# Nanobody substitutions at an interface with L-ectoine synthase

The target is bacterial L-ectoine synthase: MIVRTVDDLKGTKRDMRTRNWSSLRFLHREDGMGFTLTDTVLEAGMDQVIWYKNHLEACYCLEGEGTIEELSSGAVYELKPGTLYALNNHDRHRLRVRMRTHLICVFNPALVGGEVHDAEGSYPSA

The starting binder is a nanobody, numbered sequentially along its chain: EVQLVESGGGLVKPGGSLRLSCAASGFTLSGFLMAWFRQAPGKEREFVSAIRADGSTHYADSVKGRFTISRDNAKNSLYLQMNSLRAEDTAVYYCAAGIPDVSDIEPESVLVWGQGTLVTVSS

Backbone model:
């Protein structure tokens, strides 16, 4: 059994953040659940094209406001609290948010976190 | 403050070499999809090279065999070794951090851009 809190993740390898985007990896490949689960925050004004060719993703919006565009069709959907979107065709998409937007995201199969693996091919320090 | 700062650009003769560096501050670059882009005068910004968190590397066809991307996690830095430089390599070179684990990095998928460093290849 795995139990983790936000405070357990902050400042660790599972806490990935920039000014405009952050993601807490609550479940990762090494946890053996077969999927990745993230707590993801997009800050106001974020506008990003995203494509996961090898993972299906579903995201549930807890808070915020914006749009998701399916780039293959040009279809645009509203993103607001209670919205779920599922990229069941590995859809290339564009997220635009007008305010801070909080998503819970699931990936199947799990994402590969290379920074915590020796397989990164890291160079020696110095 | 989250930033990427490039250095190492300059004037070099055709056939010469340069090593570009990119220092990350305000965030840890390991785990992110890290990339170099370039923009020549009057052209759109184009992909040069990327390195994934797992260490796998990708190169534009125009630079394969001449350029080498690398990362030093202890120094929180990204590098581009550029060899056998040609006039068409003249551009402003940008360091970029993309969302982890995305399949391709495009300008529209970049989370953090550097300010750029100018590389001029001229006799």
């Amino acid at each position: 059994m795995i139990v983790r809190t936000v405070d357990d993740l902050k400042g660790t390898k599972r806490d990935m953040r920039t000014r405009n985007w952050s993601s807490l990896r609550f479940l990762h490949r090494e946890d053996g659940m077969g999927f990745t689960l993230t707590d993801t925050v997009l800050e106001a004004g974020m506008d990003q094209v995203i494509w996961y060719k090898n993972h299906l993703e579903a995201c549930y919006c807890l808070e915020g406001e914006g749009t998701i565009e399916e780039l293959s069709s040009g279809a645009v959907y509203e993103l607001k609290p209670g919205t779920l979107y599922a990229l069941n065709n590995h859809d290339r998409h564009r997220l635009r948010v007008r305010m801070r937007t909080h998503l819970i995201c699931v990936f199947n199969p799990a994402l590969v976190g290379g920074e915590v693996h020796d397989a990164e091919g890291s160079y020696p320090s110095a | 403050e989250v930033q990427l700062v490039e250095s190492g650009g300059g004037l070099v003769k055709p056939g010469g070499s340069l090593r570009l560096s990119c220092a990350a501050s305000g965030f840890t670059l390991s785990g992110f999809l890290m990339a170099w882009f370039r923009q020549a005068p009057g052209k759109e910004r184009e992909f040069v090279s990327a390195i994934r968190a797992d260490g796998s590397t990708h190169y534009a066809d125009s630079v394969k065999g001449r350029f080498t991307i690398s990362r030093d996690n202890a120094k929180n830095s990204l590098y581009l070794q550029m060899n056998s430089l040609r006039a068409e390599d003249t551009a402003v070179y940008y360091c970029a951090a993309g969302i982890p684990d995305v399949s391709d990095i495009e300008p529209e998928s970049v989370l953090v851009w550097g300010q750029g460093t100018l590389v001029t290849v001229s006799s």

All structures here, and the effect of every sequence change, are computed predictions rather than measurements.

## The CDR3 loop

Binder Asp101 forms a salt bridge with target Arg25 and rests against target Leu111, while binder Glu106 pairs with target Arg92. What happens when Asp101Tyr/Glu106Tyr replaces both acids with aromatic rings?

The variant is predicted to bind far worse than the starting design, and it has no reliable placement on the target. Losing two charge pairs is a likely cause, though this trial cannot apportion the damage.

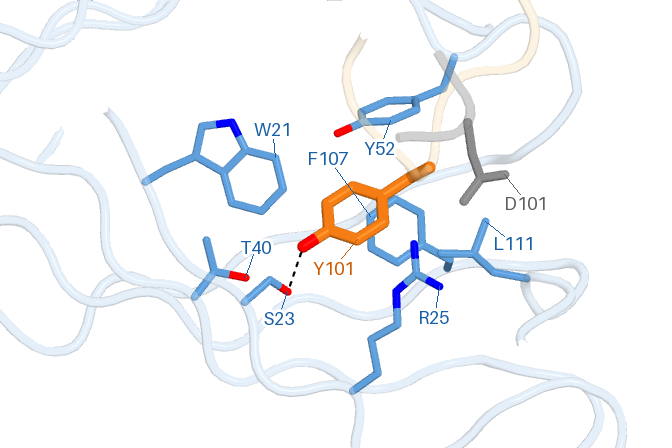
Asp101Tyr is shown with the old side chain gray, the new one orange, and target residues, including Arg25, Tyr52 and Leu111, blue. Each close-up shows one of several predicted models, with close polar atoms joined by dashes; some don't hold up in repeat predictions, and the text doesn't count them.

What does Asp101Phe do alone, removing the partner of target Arg25 but sparing binder Glu106?

It is predicted to bind worse than the start. The ring's contacts are uncertain, but added hydrophobic surface seems a poor trade for a negative charge beside an arginine.

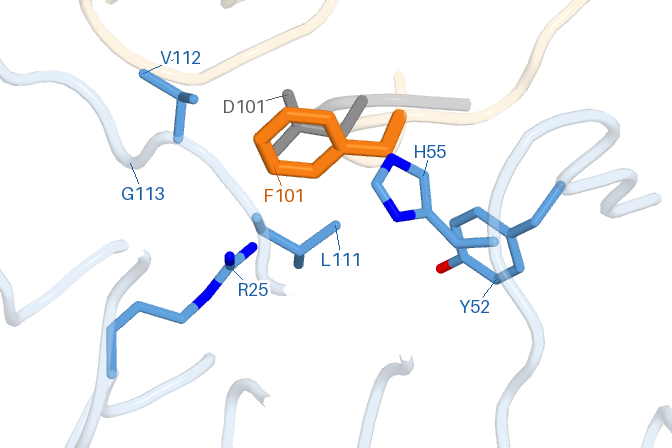
Asp101Phe is shown near target Arg25, Tyr52 and Leu111.

Next door, binder Pro100 lies against target Met16 and Trp21. How does Pro100Trp/Asp101Tyr fare, changing both the proline and the acid facing target Arg25?

This pair is predicted to bind far worse, so the start remains the best design so far. No dependable complex emerges. The lost charge, the added bulk and the loss of proline's backbone restraint could all contribute.

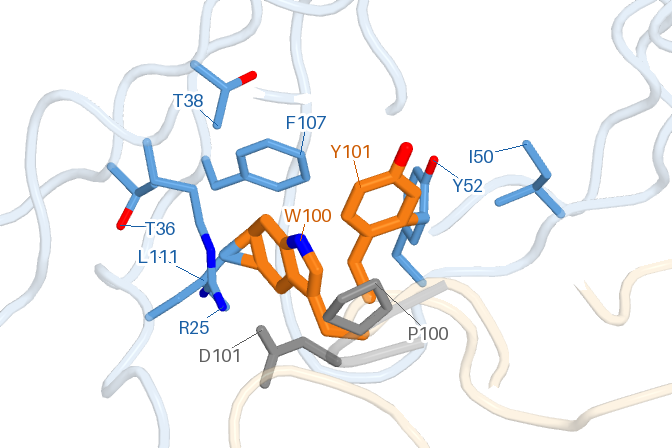
Pro100Trp/Asp101Tyr appears with target Arg25, Ile50, Tyr52 and Phe107.

Binder Val102 touches target Tyr52. What comes of Val102Ile, which lengthens the side chain by one carbon?

The design is predicted to bind better, and Ile102 is carried forward. It still meets target Tyr52. Isoleucine keeps valine's branched, nonpolar character and probably covers the ring more fully.

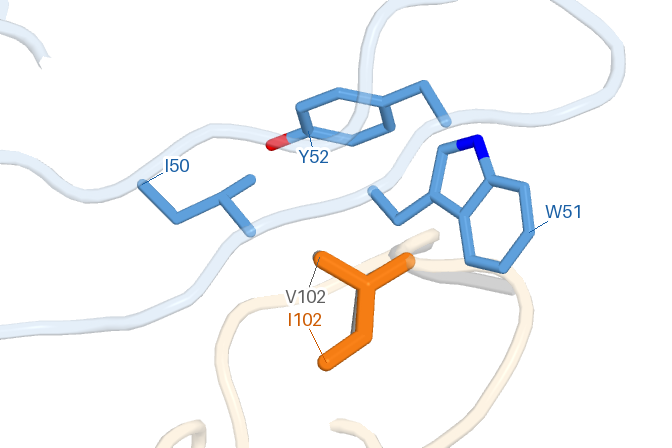
Val102Ile is drawn beside target Ile50, Trp51 and Tyr52.

Binder Val110 makes a hydrogen bond to target Gln48 through its own backbone. How does the design respond to a small, polar side chain in Val110Ser?

It is predicted to bind far worse than the best design so far, with no clear bound arrangement. Serine offers the same backbone groups, so that contact does not explain the loss. Valine may help hold the loop in shape.

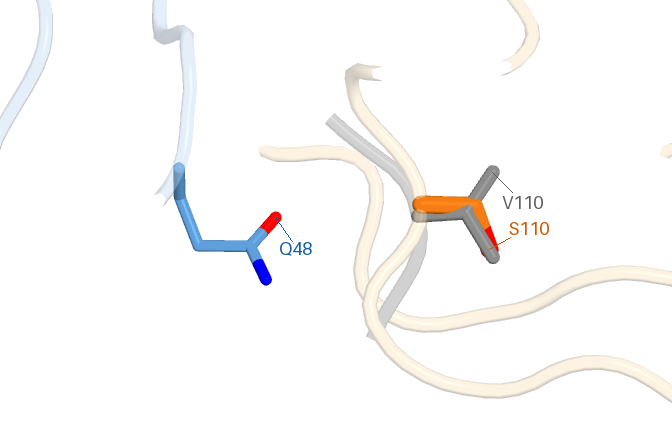
Val110Ser is laid onto the earlier design's pose beside target Gln48.

## Across the three CDR loops

In CDR2, binder Ala53 sits against target Gly114. What follows when Ala53Lys puts a long, positive side chain there?

Predicted binding is far worse, and the binder's position becomes uncertain. A spot that suits a methyl group may lack room for lysine, whose charge could also be unwelcome near target Arg25.

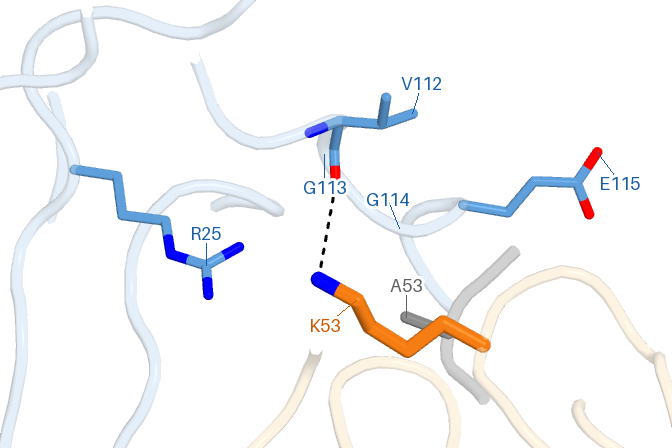
Ala53Lys is shown with target Arg25, Gly113, Gly114 and Glu115.

Back in CDR3, what does Pro100Gln/Glu106Gln do, placing neutral amides where proline meets target Met16 and Trp21 and glutamate pairs with target Arg92?

The result is predicted to bind far worse. Its contacts cannot be read with confidence. Glutamine supplies neither a rigid ring nor a negative charge, so either substitution could be responsible.

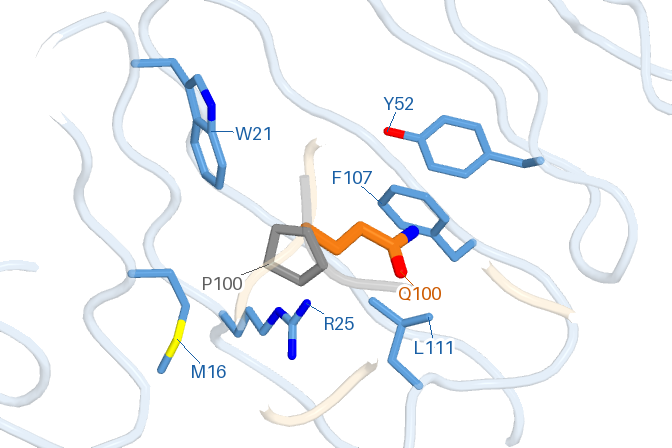
Pro100Gln appears among target Met16, Trp21 and Arg25.

Binder Leu111 leans on target Trp21 and Gln48, sharing that tryptophan with binder Pro100. What is the effect of Pro100His/Leu111Val?

This variant is predicted to bind far worse and settles into no trustworthy pose. A polar ring and a shorter aliphatic side chain may disturb the packing around target Trp21, although neither is tested alone.

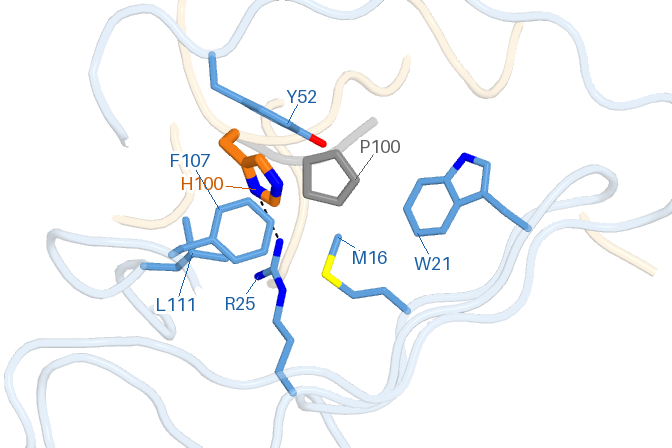
Pro100His is drawn with target Met16, Trp21 and Tyr52.

In CDR1, binder Phe27 touches target Thr18, while binder Gly55 in CDR2 has no consistent partner. What happens when Phe27Trp/Gly55Tyr enlarges both?

Together they are predicted to bind better, and both join Ile102 in the best design so far. Trp27 keeps the contact with target Thr18, and Tyr55 makes no lasting one. Elsewhere, binder Ala53 now touches target Gly113, and binder Asp101 hydrogen-bonds to that glycine's backbone. The loops may be settling more favorably, but neither substitution can be credited separately.

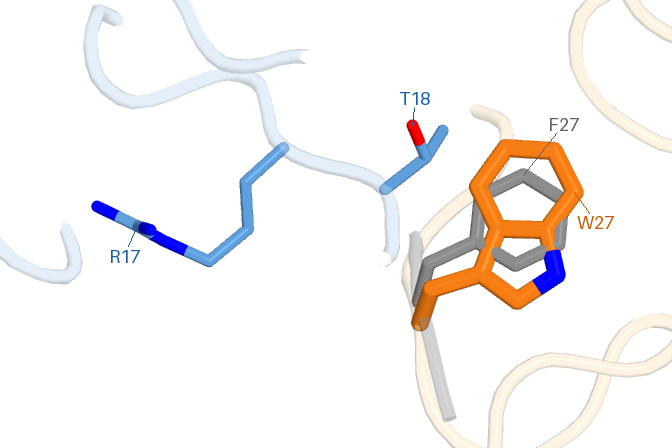
Phe27Trp is shown next to target Arg17 and Thr18.

## CDR3 around target Tyr52

Binder Asp101 now engages target Arg25, Leu111 and the backbone of Gly113. What does Asp101Glu change by carrying the same charge one carbon farther out?

The longer acid is predicted to bind better, and it is kept. The pose shifts: Glu101 retains the salt bridge and the contact with target Leu111, gives up the hydrogen bond, and reaches target Tyr52. Binder Ile99 also meets that tyrosine, while binder Ala53 leaves target Gly113. The extra length probably improves packing while preserving the charge that the aromatic replacements lack.

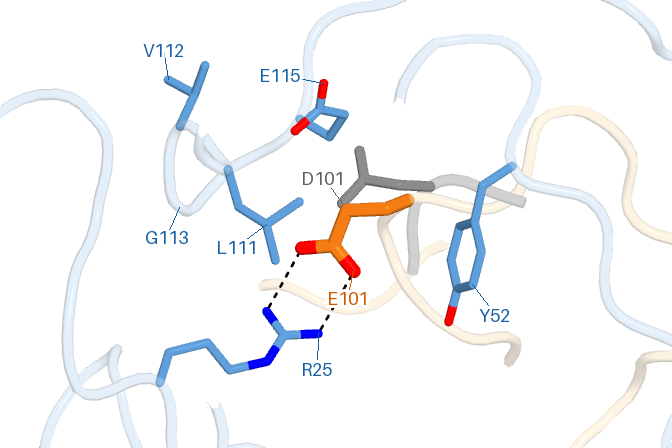
Asp101Glu appears with target Arg25, Tyr52, Leu111 and Gly113.

Binder Ser103 pairs backbone to backbone with target Trp51, and both touches target Lys53 and hydrogen-bonds to its backbone. Binder Leu111 now contacts target Thr18, Trp21 and Gln48. How does Ser103Lys/Leu111Tyr compare?

It is predicted to bind far worse, leaving no credible interface to inspect. The new lysine might repel target Lys53, or the tyrosine might crowd target Trp21; the trial cannot separate these possibilities.

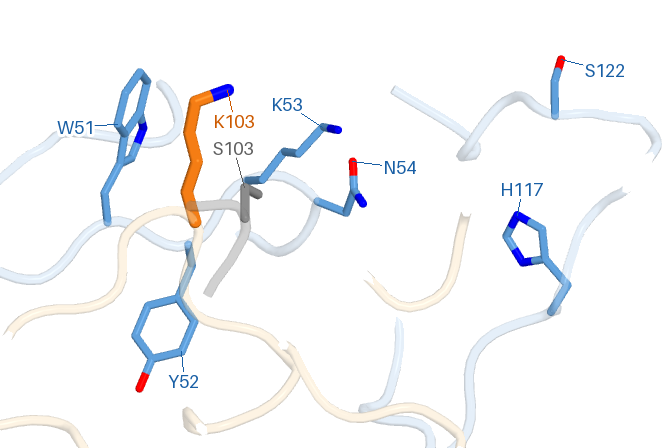
Ser103Lys is drawn beside target Trp51, Tyr52 and Lys53.

Binder Ile99 nestles among target Trp21, Ile50 and Tyr52. What happens with Ile99Pro, which closes the side chain into a ring?

The prediction is for far worse binding. Pro99 only grazes target Tyr52, and new contacts from binder Tyr55 to target Val116 and binder Pro100 to target Arg25 do not compensate. Proline probably leaves this hydrophobic patch underfilled and may also distort the loop.

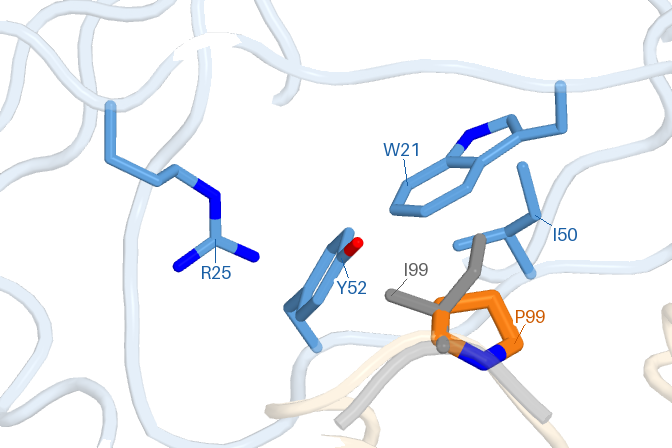
Ile99Pro is shown among target Trp21, Ile50 and Tyr52.

## CDR1 and CDR2 near target Tyr123

Binder Arg52 hydrogen-bonds to target Tyr123. How does a broad aromatic side chain serve there, in Arg52Trp?

The variant is predicted to bind worse. Trp52 lies against target His117 and Tyr123, but the hydrogen bond is gone, and binder Ile99 loses touch with target Tyr52. The new packing apparently does not repay those losses.

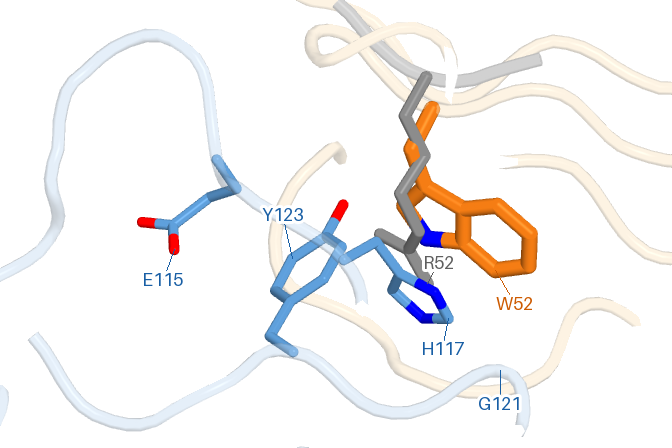
Arg52Trp appears with target Glu115, His117 and Tyr123.

Binder Asp54 rests on target Val116. What does Asp54Asn do by removing the charge while keeping the shape?

Predicted binding is about the same, so Asp54 stays. Asn54 touches target Glu115 instead, and the even outcome suggests that the negative charge contributes little here.

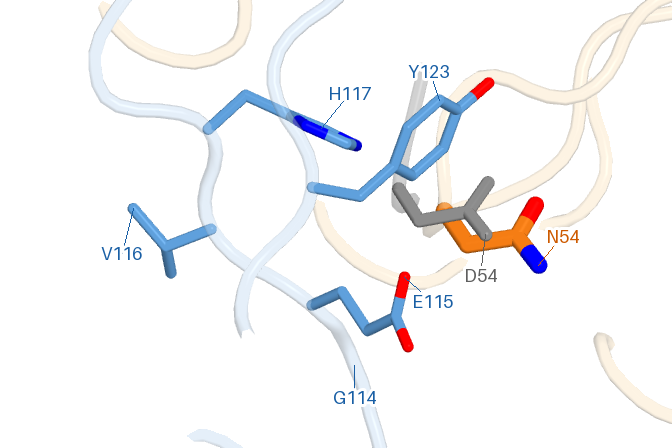
Asp54Asn is drawn near target Gly114, Glu115 and Val116.

Binder Ser56 has no persistent contact with the target. What comes of the larger polar group in Ser56Asn?

The design is predicted to bind about as well as before, and the substitution is not kept. Asn56 also lacks a regular partner, which may explain the tolerance. Binder Arg52 gains a hydrogen bond to target His117 without evident benefit.

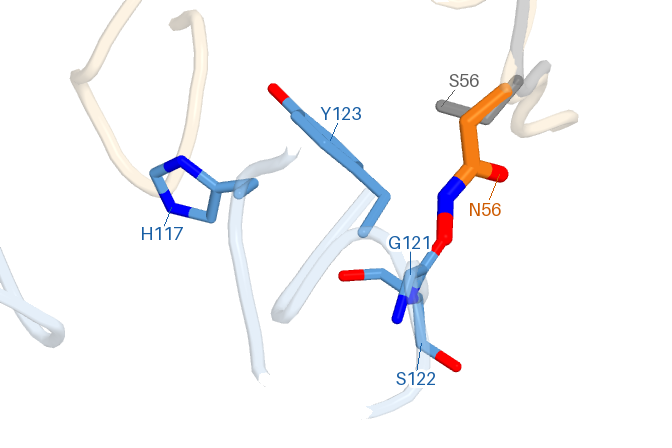
Ser56Asn is shown with target His117, Ser122 and Tyr123.

In CDR1, binder Leu33 presses against target Tyr123. What happens when Leu33Trp offers that tyrosine an aromatic neighbor?

With tryptophan, the nanobody is predicted to bind far worse and cannot be placed reliably. The rigid double ring is plausibly too large for the space leucine occupies.

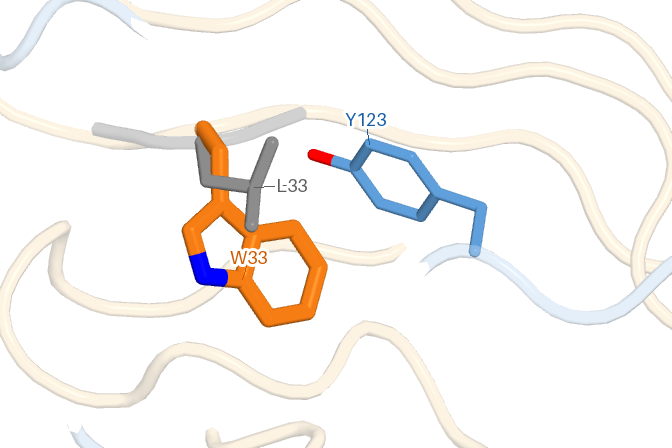
Leu33Trp is laid onto the earlier design's pose beside target Tyr123.

And what of Arg52Lys, which keeps a positive charge on the binder residue that hydrogen-bonds to target Tyr123?

This version is predicted to bind worse. Lys52 holds no steady contact and the pose moves, although binder Ser30 gains a hydrogen bond to target Glu115. Since tryptophan also falls short, arginine's reach and hydrogen-bonding geometry seem to matter more than charge or bulk alone.

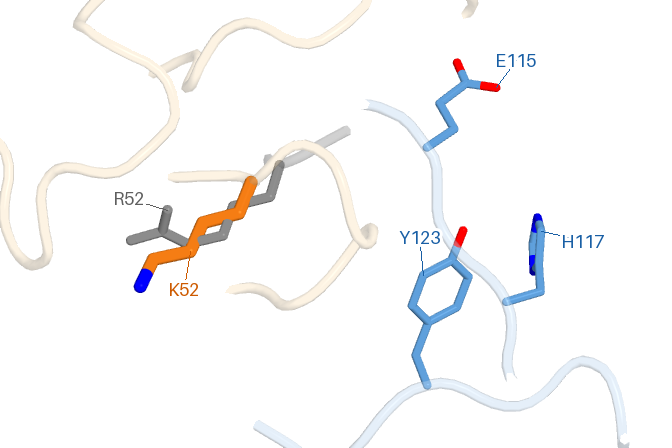
Arg52Lys appears beside target Glu115, His117 and Tyr123.

## The whole interface

The best design of the series carries Phe27Trp/Gly55Tyr/Asp101Glu/Val102Ile. It is predicted to bind far better than the start, with a confidently modelled interface.

Its sequence is: EVQLVESGGGLVKPGGSLRLSCAASGWTLSGFLMAWFRQAPGKEREFVSAIRADYSTHYADSVKGRFTISRDNAKNSLYLQMNSLRAEDTAVYYCAAGIPEISDIEPESVLVWGQGTLVTVSS

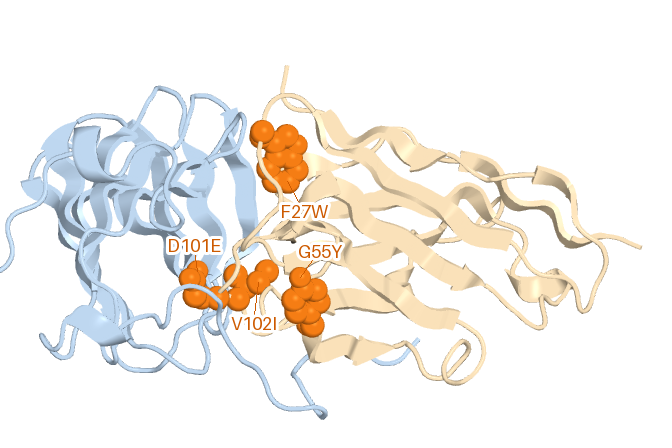
The final complex is shown with the target pale blue, the binder pale orange, and the side chains that differ from the start as orange spheres.

So what does this target want from a binder? The predictions favor a CDR3 that combines acids with closely fitted nonpolar side chains. Binder position 101 does best with glutamate facing target Arg25, while binder Asp104 and Glu106 pair with target Lys53 and Arg92, though neither is tested alone. Isoleucine is favored at binder positions 99 and 102, which together cover target Trp21, Ile50 and Tyr52. Binder Ser103, Glu108 and Val110 add backbone hydrogen bonds, and valine is preferred to serine at 110. Binder Pro100 and Leu111 look worth keeping, on the evidence of paired substitutions only.

Outside CDR3, the predictions favor binder Leu33 and Arg52 against target Tyr123, a small residue at binder position 53, and Trp27 with Tyr55 as a pair. Binder positions 54 and 56 tolerate asparagine. The changes to avoid are those that remove the acid facing target Arg25, shrink the hydrophobic cover over target Trp21, or put much larger side chains at binder positions 33 and 53.